# Editing a helical minibinder against a Nitrospira PilZ domain

The starting design is a 70-residue minibinder that rests its second and third helices against a helix near the C-terminus of its target, a PilZ domain-containing protein from an unclassified Nitrospira. Every structure and binding effect described here is computed, and none has been measured.

Target sequence: MEVTVEHRKHQRYLVRFKSILSTDGVRLETGLVLDLSLGGCRLMSAIHVAPGIPIEIHIRPDQHSPIYIPSAVVCWIGGSAFGVQFKELPELETTTLTRLLWTLRS

Starting binder sequence: MTESERLIARLRHERRLLRRGEKSPSALAKAILRIFQEARRAGADTPAVQREISSLMDEGVETAVRLRAQ

Co-folded model of the target and the binder:
Amino acid sequence: MEVTVEHRKHQRYLVRFKSILSTDGVRLETGLVLDLSLGGCRLMSAIHVAPGIPIEIHIRPDQHSPIYIPSAVVCWIGGSAFGVQFKELPELETTTLTRLLWTLRS
Amino acid sequence: MTESERLIARLRHERRLLRRGEKSPSALAKAILRIFQEARRAGADTPAVQREISSLMDEGVETAVRLRAQ
């Protein structure tokens, strides 16, 4: 039985991970990951985005290997925060992200 | 058999599937998270269950790394 309070497929974890973001593969902006799941995350950043814009994300958790999200799409914007949905993560990135989420299970 | 022992047996079965190539590392990782949720709900998320999960997650990552290198 699913015990989540929301309609989302994946459990979300509150975090504060530094990140590096790019919408064009060239310019890099810093960001802060505010929550994280297997399917997406919420970010705070000065990067210019709009819903539907593809985005590349490097998540840099404290004391853990970086997580590369090569393909994500901006879903919504609220102030300086926005949400993204991860598109097809390769096997290694999925497995590594899942292990990170396992360490956050508290 | 305790609930914790039943869950460990399930985790060992998942390990066999991984080692036999019958389950991908990413599918394994997702299955393990579901097993953990079940353990929490049943009050069976003992240190033994957590150790088995952690060991299996590590093996899954190692398998994924090896597959990437091929």

At one end of the site, the binder's S26 hydrogen-bonds to the target's E91, while the binder's R68 lies against L92 and forms a salt bridge with E93. In the middle, the binder's A29, M57 and V61 cover the target's T95, T98 and R99, and D58 pairs with R99. At the far end, the binder's L33, F36, Q50, I53, S54 and M57 surround the target's W102, with F36 and Q50 also reaching R105.

Each design is compared with the parent sequence, meaning the best one so far. Edits always refer to binder residues.

## Design 1: S26H

Q: What happens when histidine replaces the serine at position 26, in helix 2?

A: Predicted binding is much weaker. S26 makes backbone and side-chain hydrogen bonds with the target's E91 and sits against T94, whereas the histidine variant has no reliable binding pose. An imidazole ring can hydrogen-bond too, but it is probably too bulky to do so from where the small hydroxyl sits.

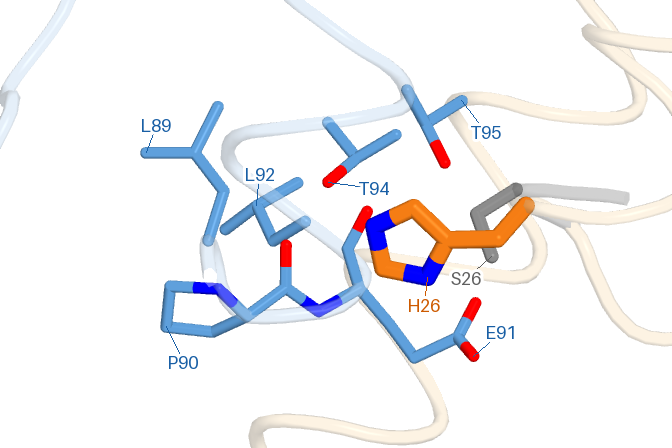
S26H laid onto the parent's pose near target P90, E91, T94 and T95, with the old side chain gray, the new one orange and target residues blue. Each close-up shows one of several predicted models, with close polar atoms joined by dashes; the text counts only contacts that most of the models share.

## Design 2: L33P

Q: How does proline fare in place of L33, within helix 2?

A: Predicted affinity is higher, and L33P joins the parent sequence. The leucine lies against the target's T98 and W102, while the proline keeps no consistent contact. Elsewhere, the binder's P25 now meets E91, and its R40 hydrogen-bonds to the backbone of the target's S106.

Proline lacks a backbone NH and usually disrupts a helix, so this is a surprise. It may bend helix 2 enough to bring both ends toward the target, though that is only an inference.

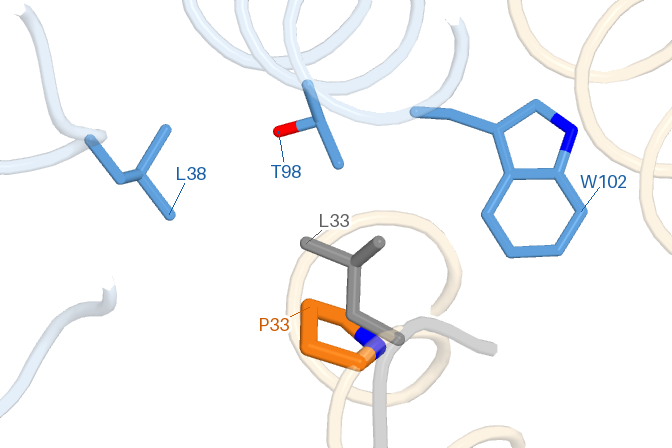
L33P with target L38, T98 and W102.

## Design 3: R68K

Q: Can lysine stand in for R68 in helix 3?

A: The edit is predicted to be severely damaging. R68 rests on the target's L92 and forms a salt bridge with E93, but with lysine the binder cannot be placed with confidence. The positive charge is preserved, which suggests that arginine's reach or its flat, multi-donor guanidinium group matters.

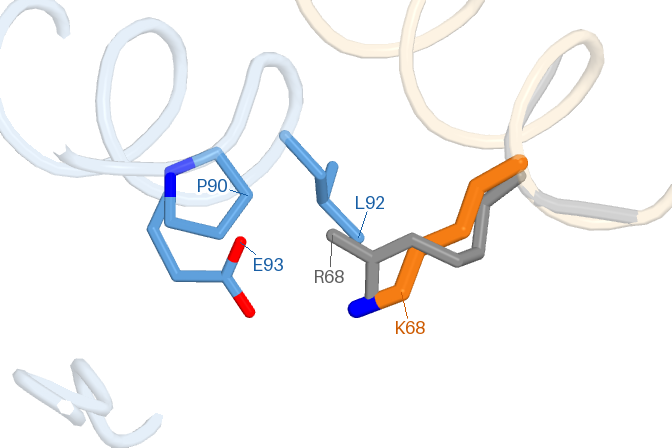
R68K laid onto the parent's pose beside target P90, L92 and E93.

## Design 4: S54W

Q: What does tryptophan do at position 54 of helix 3?

A: S54W is predicted to weaken binding greatly. The serine hydrogen-bonds to the target's W102, and the variant yields no trustworthy pose. Two aromatic rings can pack well together, but here the new one removes the hydroxyl and likely crowds a residue that is already closely surrounded.

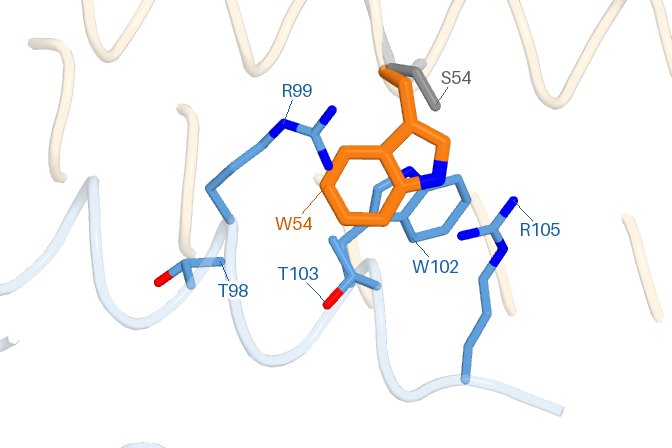
S54W laid onto the parent's pose among target T98, R99, W102, T103 and R105.

## Design 5: V61S

Q: What follows from exchanging V61 in helix 3 for serine?

A: Predicted affinity is far lower. In the parent sequence, the valine nestles against the target's T95, T96 and R99; with serine, the arrangement of the complex becomes uncertain. Although those neighbors are polar, they offer methyl and methylene groups, which valine's nonpolar branches presumably cover better than a small hydroxyl can.

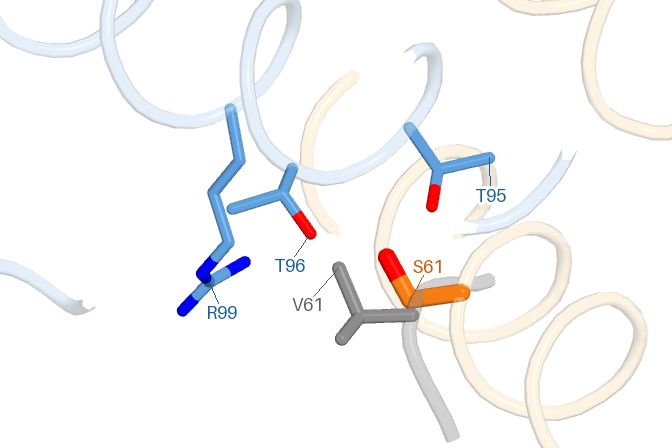
V61S with target T95, T96 and R99.

## Design 6: D58Q

Q: How does the binder respond to glutamine at position 58 of helix 3?

A: Predicted binding is much weaker. D58 forms a salt bridge with the target's R99, and no dependable pose emerges for Q58. Glutamine can accept a hydrogen bond but is neutral and longer, so the lost charge pairing is the likeliest cause.

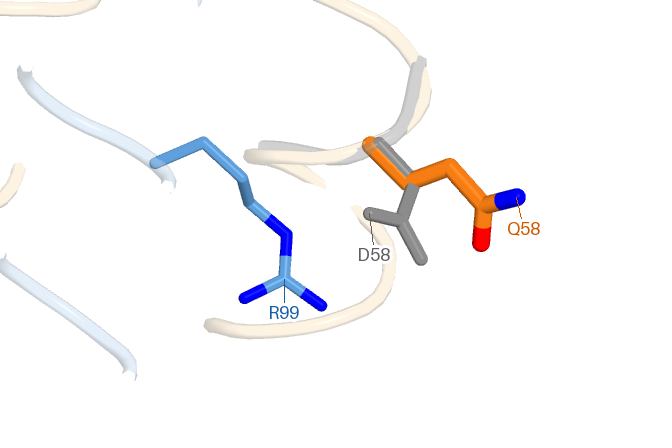
D58Q laid onto the parent's pose opposite target R99.

## Design 7: S24P

Q: What is the effect of proline at position 24, in the loop before helix 2?

A: It is predicted to be highly damaging. S24 only grazes the target's E91, yet the proline variant has no well-defined pose. So faint a contact does not explain the result. Serine often caps the start of a helix, and losing such a cap could unsettle the residues that follow.

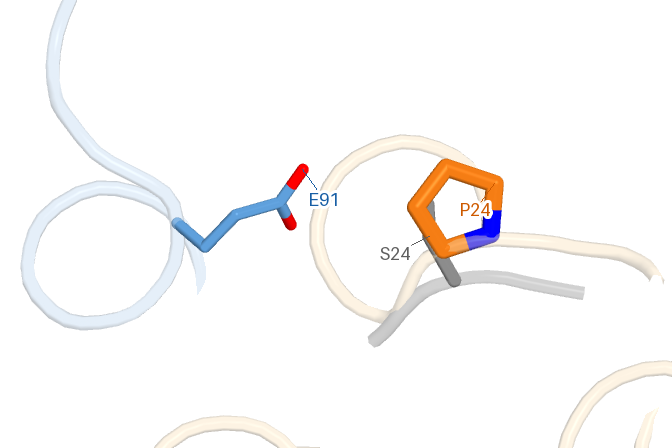
S24P near target E91.

## Design 8: R68E

Q: What if the charge at position 68 is reversed?

A: Predicted affinity is far lower. Arginine's contacts with the target's L92 and E93 give way to a complex that cannot be modelled reliably. Glutamate would be expected to repel E93, but since lysine also fares badly, the position seems to need arginine's shape as well as its charge.

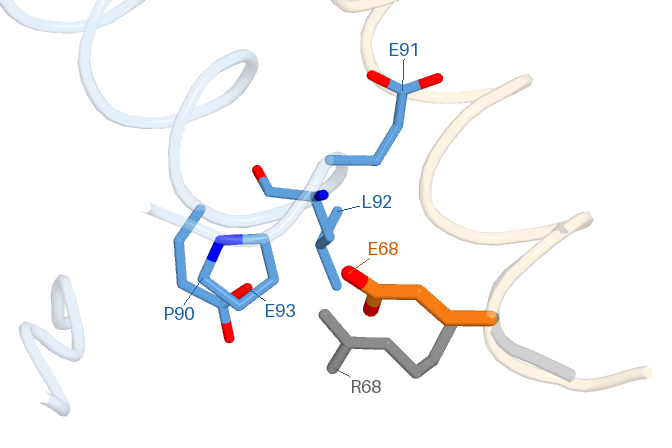
R68E laid onto the parent's pose beside target P90, E91, L92 and E93.

## Design 9: L67F

Q: How does phenylalanine compare with L67, near the end of helix 3?

A: L67F is predicted to weaken binding substantially. The leucine just brushes the target's E91, and the phenylalanine makes no lasting contact. At the other end of the site, the binder's R40 loses its hydrogen bond to the target's S106 backbone. The larger ring may shift how the binder's helices sit together, but the local contacts do not account for so large an effect.

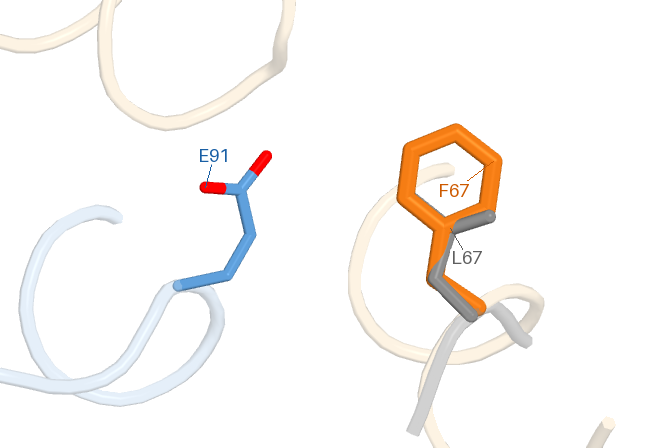
L67F near target E91.

## Design 10: S26T

Q: What does threonine do at position 26?

A: Predicted binding is stronger, so S26T is carried forward with L33P. Threonine keeps serine's backbone and side-chain hydrogen bonds to the target's E91 and still lies against it. The contact with T94 goes, while the binder's A29 gains one with T95. Unlike histidine, threonine preserves the short reach of the hydroxyl, and its extra methyl may seat this end of helix 2 more favorably.

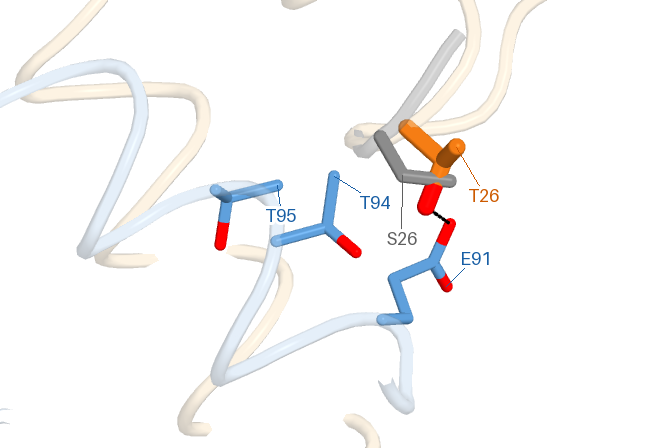
S26T with target E91, T94 and T95.

## Design 11: R40N

Q: What happens when asparagine replaces R40 in helix 2?

A: The edit is predicted to be very damaging. In the current parent sequence, R40 makes only glancing contact with the target's S106, yet the asparagine variant has no credible pose. The contacts leave this largely unexplained, though asparagine is shorter, uncharged and less suited to a helix.

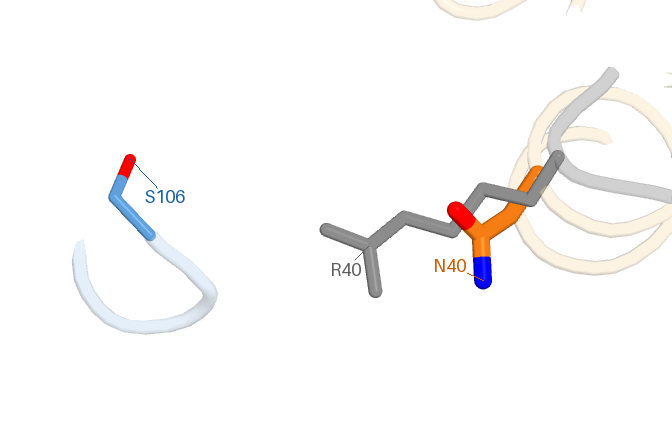
R40N near target S106.

## Design 12: V61S

Q: How does V61S behave now that the parent sequence includes S26T?

A: Predicted affinity is again far lower. Here the valine touches the target's T95 and R99, and serine once more leaves the pose unresolved. The same result in both backgrounds supports a need for nonpolar bulk at this position.

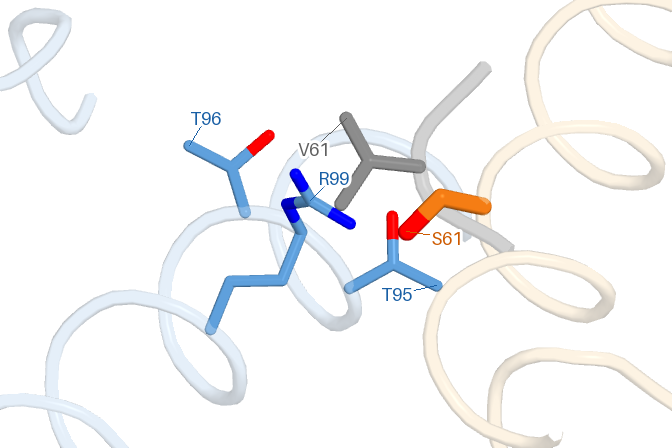
V61S with target T95, T96 and R99.

## Design 13: V65K

Q: What comes of putting lysine at position 65 of helix 3?

A: V65K is predicted to be advantageous and enters the parent sequence. Valine hardly reaches the target's L92, whereas lysine lies against it, although the binder's A64 loses a contact with T95. No salt bridge appears for K65, so the gain plausibly comes from its long hydrocarbon stem covering the leucine. Lysine also suits a helix better than valine does.

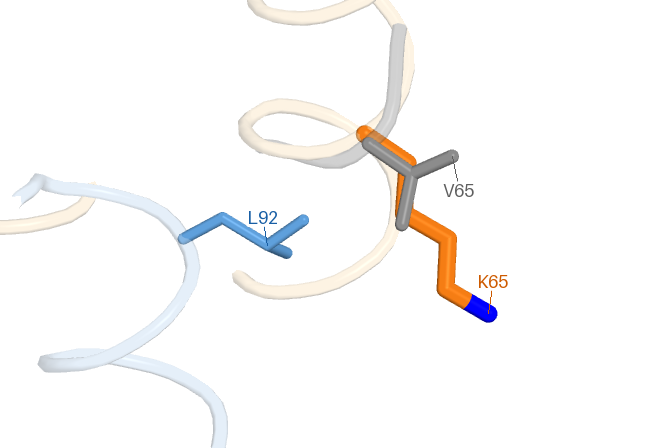
V65K beside target L92.

## Design 14: A29I

Q: How does isoleucine fare in place of A29 in helix 2?

A: Predicted binding is weaker. Alanine fits against the target's T95 and T98. With isoleucine, the binder adopts a different pose, in which position 29 meets the target's I20, L28 and H58 instead. The original site probably lacks room for the branched side chain.

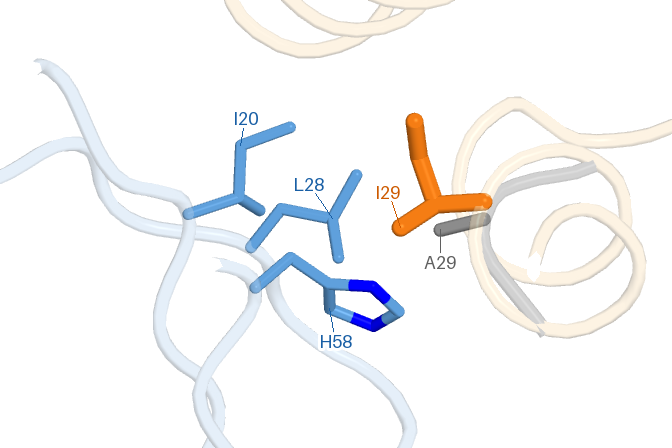
A29I with the old binder laid onto the new pose, beside target I20, L28 and H58.

## Design 15: G60A

Q: What does an added methyl group do at position 60 of helix 3?

A: Predicted affinity is lower. Glycine and alanine both merely skim the target's T95, and the binder's T26 gains a contact with T94. Alanine normally stabilizes a helix relative to glycine, and these contacts do not explain why it does worse here.

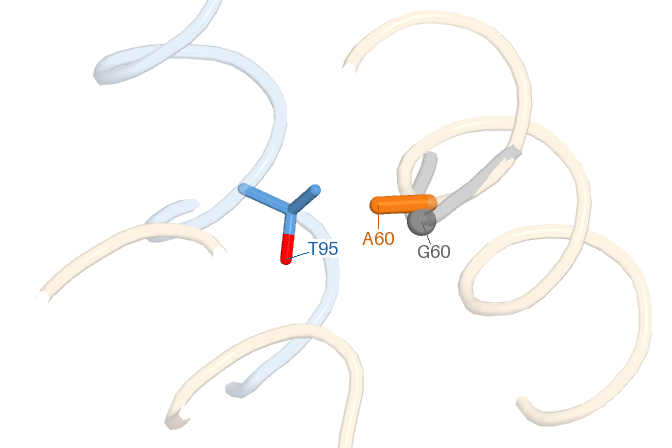
G60A near target T95.

## Design 16: S24R

Q: What is the effect of arginine at loop position 24?

A: S24R is predicted to weaken binding sharply. Serine is only marginally in touch with the target's E91. Arginine could in principle pair with that glutamate, but no convincing pose results. With proline also faring badly, a structural role for serine, such as capping helix 2, remains a reasonable guess.

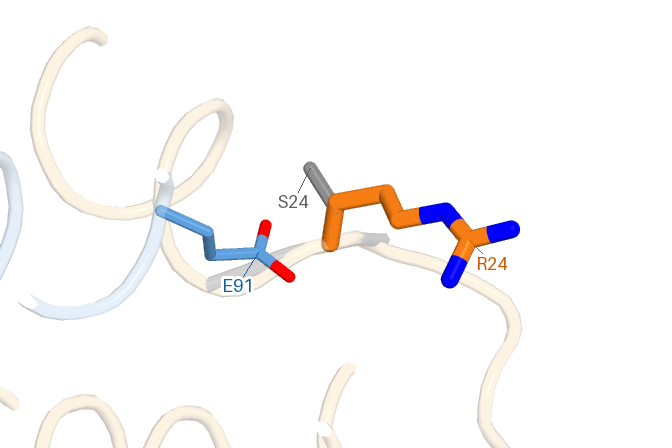
S24R laid onto the parent's pose near target E91.

## Design 17: T26N

Q: Can asparagine take over from threonine at position 26?

A: Predicted binding is much weaker. T26 sits against the target's E91 and hydrogen-bonds to it, while N26 leaves the binder without a reliable placement. Asparagine and histidine both hold their polar groups farther from the backbone than serine and threonine do, which suggests that this spot needs a short, hydroxyl-bearing side chain.

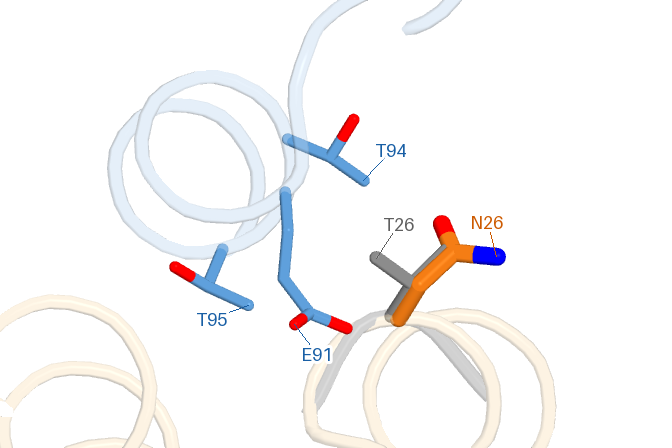
T26N laid onto the parent's pose beside target E91, T94 and T95.

## The final design: S26T/L33P/V65K

The best design overall is design 13, which carries S26T/L33P/V65K. Its predicted binding is much stronger than that of the starting design, and its interface is modelled with confidence.

Final binder sequence: MTESERLIARLRHERRLLRRGEKSPTALAKAIPRIFQEARRAGADTPAVQREISSLMDEGVETAKRLRAQ

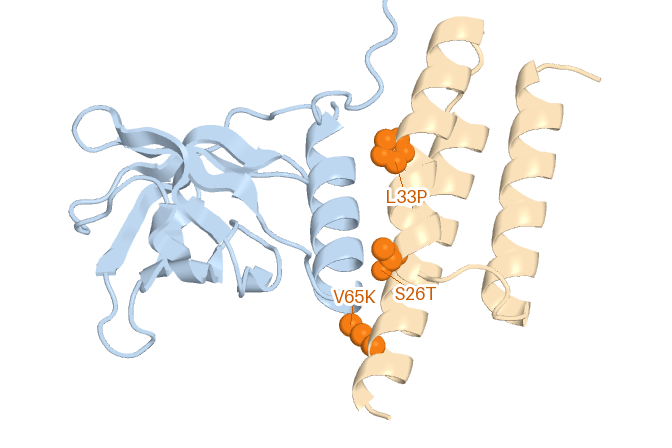
The whole final complex, with the target pale blue, the binder pale orange and the side chains that differ from the start as orange spheres.

## What this target wants from a binder

The predictions favor a binder that follows the target's helix from E91 to R105. Opposite E91, they favor a small hydroxyl at binder position 26, threonine ahead of serine, with P25 alongside. The target's L92 is covered by the binder's A64, K65 and R68. Arginine at 68 pairs with E93, and aspartate at 58 pairs with R99.

Along the target's T95, T96 and T98, the preference is for compact nonpolar side chains, alanine at binder position 29 and valine at 61. Around the target's W102, the binder's F36, Q50, I53 and M57 provide packing, S54 supplies a hydrogen bond, and Q50 also bonds to R105. Those packing residues were never varied, so their roles rest on the modelled structure alone. Proline is favored over leucine at 33, probably through an indirect effect on helix 2.

The predictions disfavor histidine or asparagine at 26, added bulk at 29, 54, 60 or 67, serine at 61, glutamine at 58, and lysine or glutamate at 68. They also favor keeping the binder's S24 and R40, even though both make little contact with the target.